# Substitutions in a minibinder against a Limosilactobacillus monooxygenase

The target is an antibiotic biosynthesis monooxygenase from Limosilactobacillus.

Target sequence: MKIIDNSVVFNMYQMKVKDEFRSSFNEVGKRNMVTSSTIESGTLGMYNTMNDAGENLLFELYEDQKAYDKHVQSQQSKDFQRVVSEGATDVSRVELVPEFLGEQDVSLNTTTDNRLWVNVVRFTVKDGKQDQFKQILIPYLKKAMKAETEILVCYVSHVKNQPNKWMTFQVFQNDDTFKKYVNSDGFHQVLDELTPLFEERQLEQLDGQVLINQGHY

Starting binder: DFEISEDDVRAIKNRKDFRKFFRKVKEKDEDLFDELIDAFIEAIDRNRGRNIIDIFIAFLRLFLRRRR

Predicted structure:
């Protein structure tokens, strides 16, 4: 298991892709993600997912601002940006402030049909409870990932300039790994400890379409 | 015309070497780079993300033998 430094750039994009651009978005997007993950040492992870409403949620990690700037200037990124500008609506970008970025050592390289379970958990943390919240959540996630190698990714962050809006992005090997995780006594105990610290919690399952990160070699 | 050597492929032992290989190809021959990225995407799709670098290295060695 490896933990990525919290000084990295972490972005979430959300958008609606027009039906006639779906094939181009998928093809150019996959090419952007594979090319960038292959040749850019500062591009640490790229995840393209889809929610139940048919919207794409893209999660991206870059080593630093310079790595992000280099990526957005690349030809494969420019090609994808053009497809998004022509073929997507309601495009939003959310800057995420990392709190914990855990990955298993073996890299994730999924570009087609898979059985991975992907989710985002959104929290509205109570004012003044953020430190207590993370001091309970982060050690638990670290322990869970060490004990279960099928918990592939756990990223904890809060929304930039919104210190009470927290997000956990998770990838599990399959549905059974996820079910074991949420049904465990450890999970229930941690959730009981966290419950007085947040006002809202919402889990959103995502369809993982392209999931790429740089594992440990 | 740039050509991939067997020594270039033998030097690939990890992800850092794999990155260096693709960067070299991109710098020397962008059309070949595009072809190899397309082949790599196909290899990822067929392998479902397991042992993908090793599978693609085996592909490259076969590719080089056909060009001799």
């Amino acid at each position: 298991m490896k933990i990525i430094d919290n000084s990295v750039v972490f972005n979430m994009y959300q958008m609606k892709v027009k039906d006639e651009f779906r094939s181009s978005f998928n093809e150019v997007g996959k090419r952007n993600m594979v090319t960038s993950s292959t040749i850019e040492s500062g591009t640490l992870g790229m995840y393209n997912t889809m929610n139940d409403a048919g919207e794409n949620l893209l999660f991206e990690l870059y080593e630093d601002q310079k790595a992000y700037d280099k990526h957005v200037q690349s030809q494969q990124s420019k090609d994808f940006q053009r497809v998004v500008s022509e073929g997507a609506t309601d495009v939003s970008r959310v800057e995420l402030v990392p709190e914990f970025l855990g990955e298993q050592d073996v890299s994730l390289n999924t570009t087609t049909d898979n059985r991975l379970w992907v989710n985002v958990v959104r929290f509205t943390v109570k004012d003044g409870k953020q430190d207590q919240f993370k001091q309970i959540l982060i050690p638990y996630l670290k322990k869970a990932m060490k004990a279960e190698t099928e918990i592939l990714v756990c990223y904890v962050s809060h929304v930039k300039n919104q210190p009470n809006k927290w997000m956990t992005f998770q990838v599990f090997q399959n549905d059974d790994t996820f079910k074991k995780y949420v049904n465990s006594d450890g999970f229930h105990q941690v959730l009981d400890e966290l419950t007085p610290l947040f006002e809202e919690r919402q889990l959103e399952q995502l369809d993982g379409q392209v999931l790429i990160n740089q594992g440990h070699y | 015309d740039f050509e991939i050597s067997e020594d270039d492929v033998r030097a690939i032992k990890n992800r850092k070497d794999f990155r260096k290989f693709f960067r070299k190809v991109k710098e020397k021959d962008e059309d070949l780079f595009d072809e190899l990225i397309d082949a790599f995407i196909e290899a990822i799709d067929r392998n479902r993300g397991r042992n993908i670098i090793d599978i693609f290295i085996a592909f490259l060695r076969l590719f080089l033998r056909r060009r001799r």

All structures here are modeled, and every effect on binding is a prediction rather than a measurement.

## 1. I41Q and I53D

Combining I41Q in binder helix 3 with I53D in helix 4 is expected to reduce affinity sharply relative to the starting design, which remains the reference. Q41 still lies against target K30 and V34, while position 53, previously without steady contact, grazes target Y217. An amide beside valine or the added charge could be responsible.

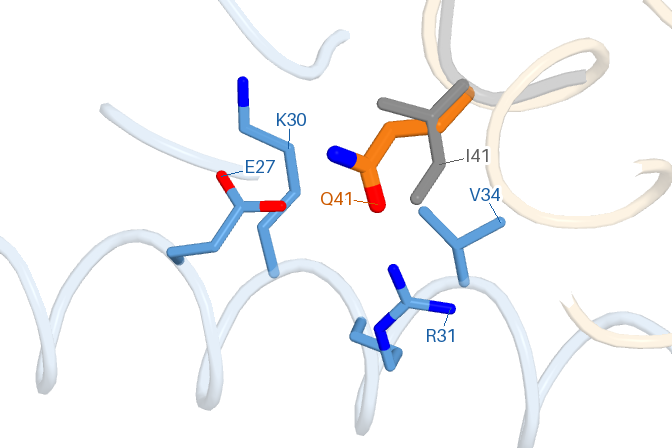
I41Q near target E27, K30, R31 and V34, with the old side chain gray, the new one orange and target residues blue. Only one of the repeated predictions is pictured each time, with dashes for its possible hydrogen bonds; the discussion ignores those that don't recur across predictions.

## 2. I52V

The calculation favors I52V in helix 4, and this variant becomes the reference. Both isoleucine and valine rest against target N109. The smaller branched side chain may fit this loop more easily, although the unchanged contact does not explain the gain.

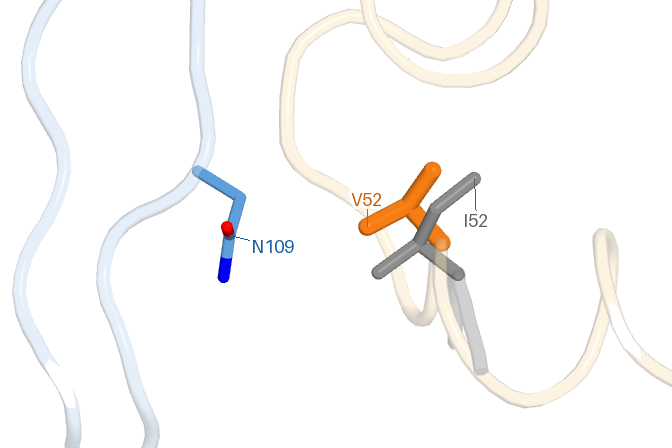
I52V beside target N109.

## 3. N14I and R23D

N14I in a loop and R23D in helix 2 are together strongly disfavored. R23 lies against target I39 and hydrogen-bonds to its backbone, whereas D23 only brushes it. Binder K26 also loses I39, and position 14 loses a faint contact with target Y217. The losses around I39 probably outweigh any relief from removing a positive charge near target K70.

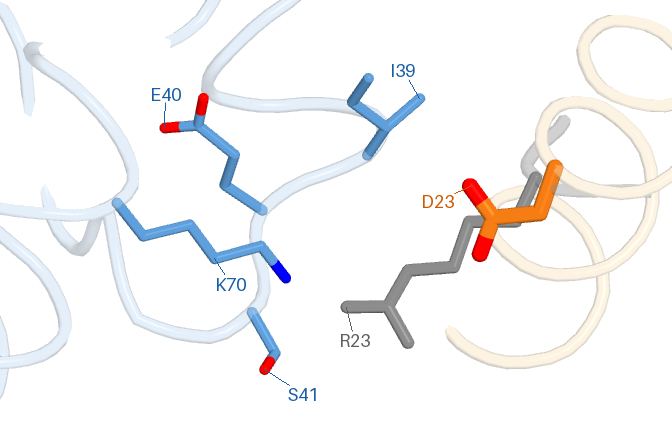
R23D with target I39, E40, S41 and K70.

## 4. F18M and D45Y

With F18M in helix 2 and D45Y in helix 3, predicted affinity falls steeply. Contact with target T38 becomes marginal at position 18, and position 45 trades a salt bridge to target K30 for packing against target T112. Neutral tyrosine cannot balance the lysine's charge, a plausible cost, though neither substitution is isolated.

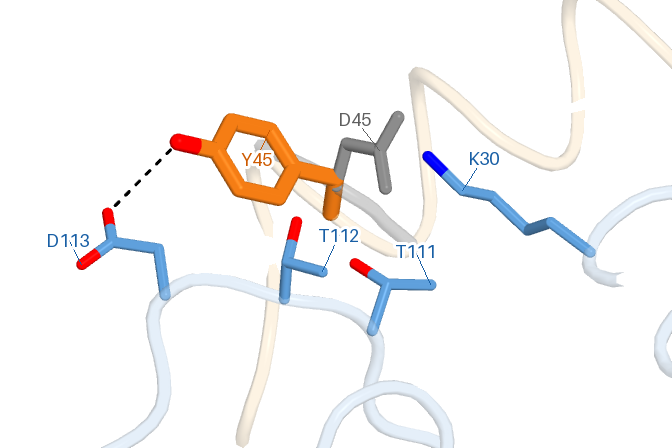
D45Y with target K30, T111, T112 and D113.

## 5. F2Y

F2Y, in the binder's N-terminal loop, is expected to leave affinity essentially unchanged and is not retained. Neither ring makes lasting contact with the target, so the added hydroxyl has no evident partner there.

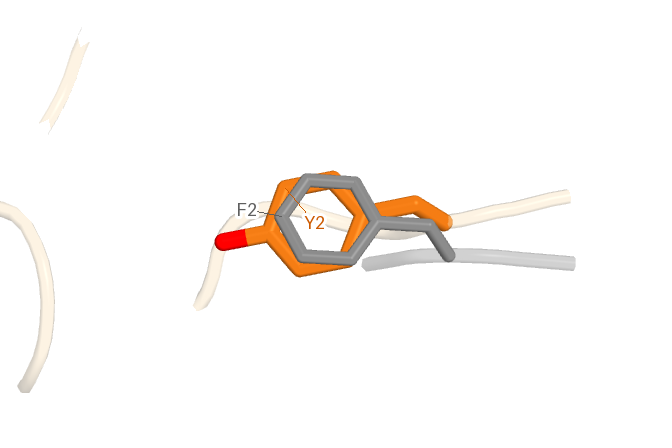
F2Y, with no target residue near enough to draw.

## 6. R19Y

R19Y in helix 2 is heavily disfavored by the calculation. Arginine lies along target I39 and S41; tyrosine instead meets target T38 and Q214, hydrogen-bonding to the latter. Binder R15 also gains contact with Q214. The new contacts apparently cannot replace what a flexible, charged side chain offers where this target helix gives way to a loop.

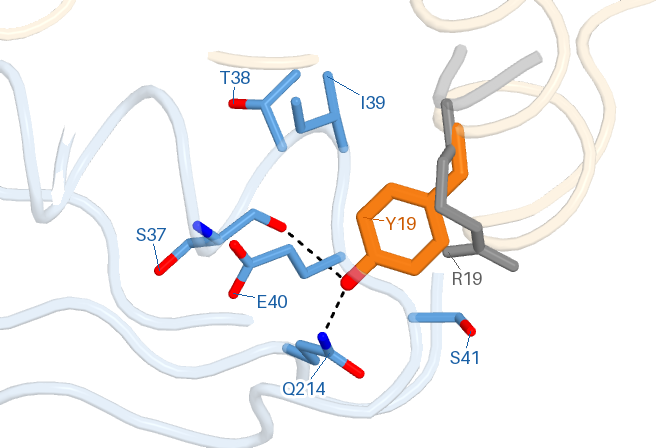
R19Y beside target S37 through S41 and Q214.

## 7. F33I and I37Q

The helix 3 substitutions F33I and I37Q are expected to reduce affinity greatly. In the reference, F33 covers target T35 and I39, and I37 lightly contacts target R31 and T35. The variant cannot be placed reliably on the target, so its contacts are unknown. Loss of nonpolar surface at either position is a possible cause.

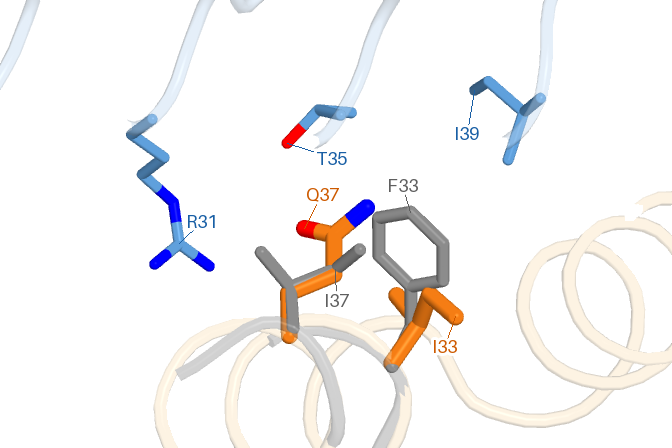
F33I and I37Q superimposed on the reference pose, with target R31, T35 and I39.

## 8. D34N and I44E

The calculation strongly disfavors D34N with I44E, both in helix 3. At binder position 34, a salt bridge to target R31 gives way to a hydrogen bond. E44 keeps target T111 and hydrogen-bonds to target N109, but lacks isoleucine's contacts with target V34 and T110. Binder V52 also loses N109. Both the lost charge pair and the reduced nonpolar packing may contribute.

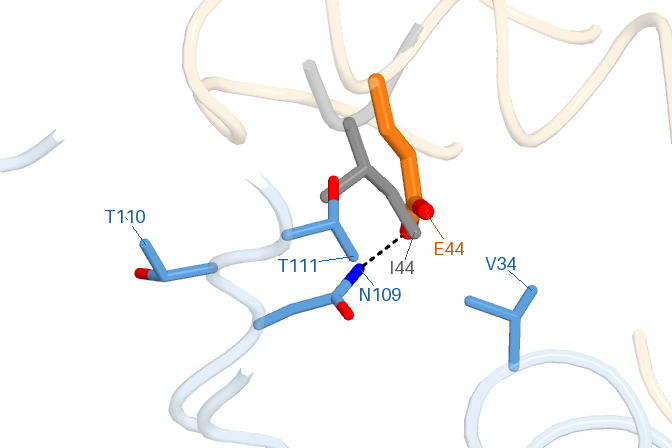
I44E among target V34, N109, T110 and T111.

## 9. F18Y and R48Q

Pairing F18Y with the loop substitution R48Q is expected to reduce affinity, so neither is kept. Where R48 only skims the target, Q48 settles against target T110 and T112 and hydrogen-bonds to the backbone of target D113. However, position 18 loses target T38, and binder I44 loses target V34. These losses on the target helix may outweigh the gains on its loop.

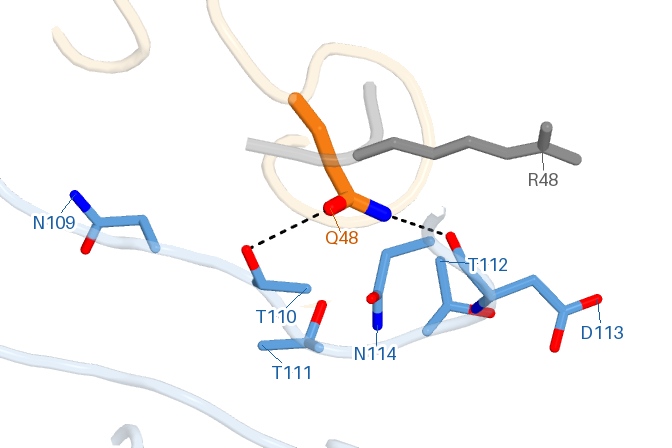
R48Q alongside target N109 through N114.

## 10. R19Q and F22H

R19Q and F22H, both in helix 2, are disfavored by a wide margin. Q19 keeps target S41 but loses target I39, while position 22 moves from target T38 to I39. The binder shifts, and its D45 no longer pairs with target K30. Shortening the arginine or making the ring polar may thus disturb even distant contacts.

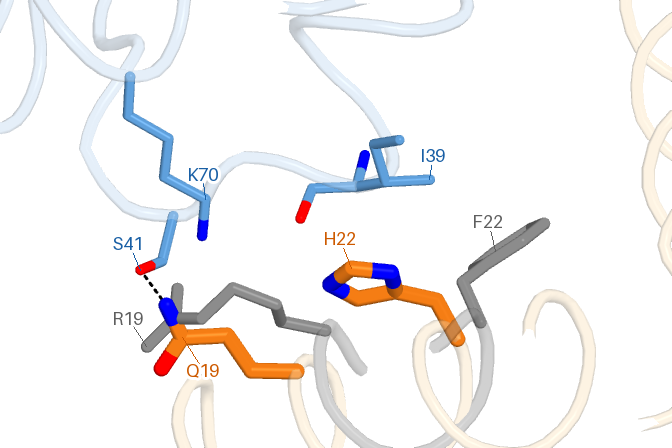
R19Q and F22H near target I39, S41 and K70, with the reference binder overlaid on the new pose.

## 11. F18Y

On its own, F18Y is expected to reduce affinity substantially. Tyrosine retains phenylalanine's contact with target T38, and binder R15 gains hydrogen bonds to target S107 and the backbone of target Q214. Yet binder I44 again loses target V34, suggesting that the hydroxyl unsettles nonpolar packing. The milder loss in step 9 hints that R48Q partly compensates there.

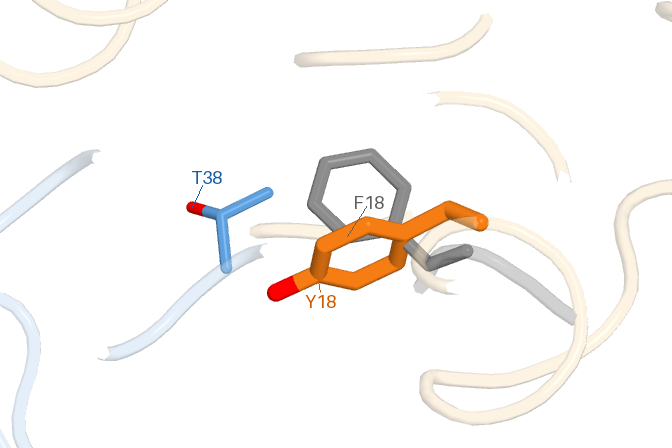
F18Y next to target T38.

## 12. F33Y

F33Y in helix 3 is strongly disfavored by the calculation. Phenylalanine spans target T35 and I39, whereas tyrosine keeps only I39, and binder K26 loses its own contact with that residue. Since only a hydroxyl is added, this site seems intolerant of extra length or polarity at the ring's tip.

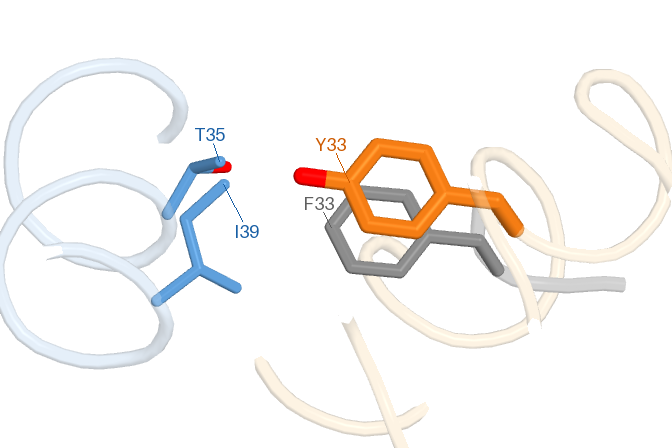
F33Y with target T35 and I39.

## 13. R19F and F40Y

R19F in helix 2 with F40Y in helix 3 lowers predicted affinity, leaving the reference as it is. F19 retains target I39 and S41 and adds target T38, E40 and Q214. Binder position 40 stays against target V34, and binder D45 gains target T111. Broader contact does not explain a loss; the missing charge or the new hydroxyl might.

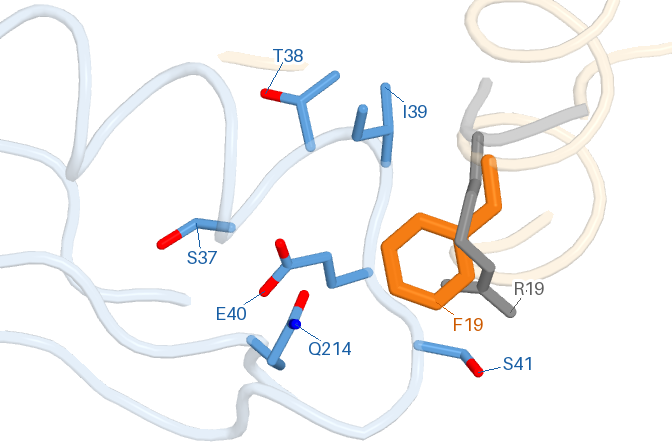
R19F near target S37 through S41 and Q214.

## 14. E27K and I44L

E27K in helix 2 and I44L in helix 3 are together expected to enhance affinity, and both enter the reference. L44 keeps target V34 and T111 but releases T110, while binder R15 and D45 gain contacts with target Q214 and T112, respectively. Leucine may offer a better shape while staying nonpolar. Binder position 27 has no steady target contact before or after, but its charge reversal could act indirectly.

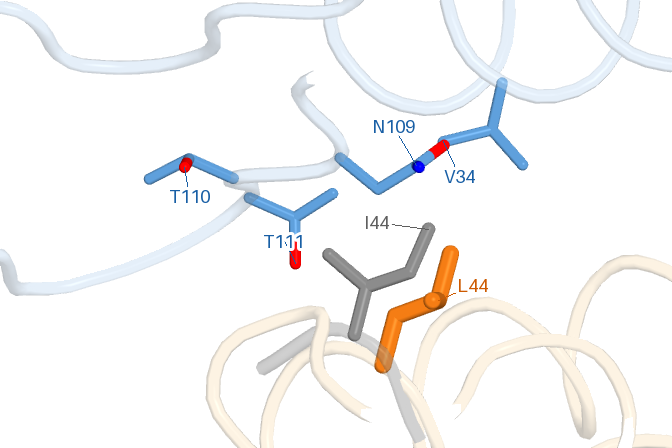
I44L among target V34, N109, T110 and T111.

## 15. N14S

The calculation is indifferent to the loop substitution N14S, which is not carried forward. N14 has no lasting contact in the reference, whereas S14 forms a backbone hydrogen bond to target Y217. That bond seems to add little, perhaps because it merely replaces one to water.

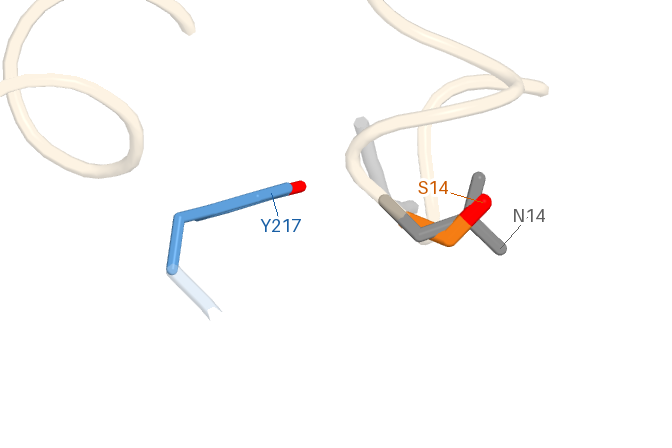
N14S beside target Y217.

## 16. F18M and F56A

F18M in helix 2 with F56A in helix 4 is favored by the calculation, and both are adopted. Neither position steadily contacts the target in the reference or the variant. Elsewhere, binder R48 gains target T112 and binder R15 loses target Y217. Removing the bulky rings may let the binder's helices settle differently, but the contacts do not establish this. F18M also appears in the disfavored pair of step 4, so either D45Y drives that loss or methionine's effect depends on context.

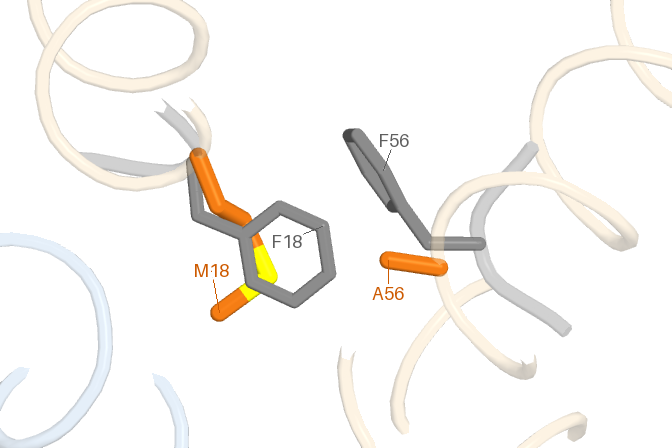
F18M and F56A, with no target residue near enough to draw.

## What the predictions favor

The best design carries F18M, E27K, I44L, I52V and F56A. It is strongly favored over the starting binder, and its interface is modeled with confidence.

Final binder: DFEISEDDVRAIKNRKDMRKFFRKVKKKDEDLFDELIDAFIEALDRNRGRNVIDIAIAFLRLFLRRRR

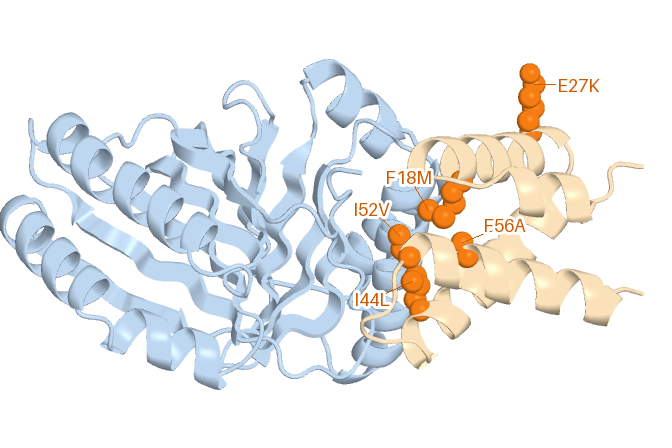
The final complex, with the target pale blue, the binder pale orange and side chains that differ from the start as orange spheres.

The predictions favor a nonpolar face against the target helix bearing V34, T35, T38 and I39. On the binder, F22 meets target T38, F33 spans target T35 and I39, and F40, I41 and L44 gather around target V34. A small branched residue, binder V52, suits target N109.

Charged residues border this face. Binder D34 and D38 pair with target R31, and binder D45 pairs with target K30 while hydrogen-bonding to target T111. The long basic side chains of binder R19, R23 and K26 lie against target I39, while binder R15 and R48 reach the target loops at Q214 and at T112 and D113, respectively.

The calculation disfavors tyrosine at binder positions 18, 19 and 33, each tested alone. Paired substitutions also argue, less directly, against making the nonpolar face polar or removing its acidic salt-bridge partners. Added contacts and hydrogen bonds do not by themselves raise predicted affinity: the favored steps preserve the chemistry of the interface, adjusting aliphatic shape or residues outside direct contact.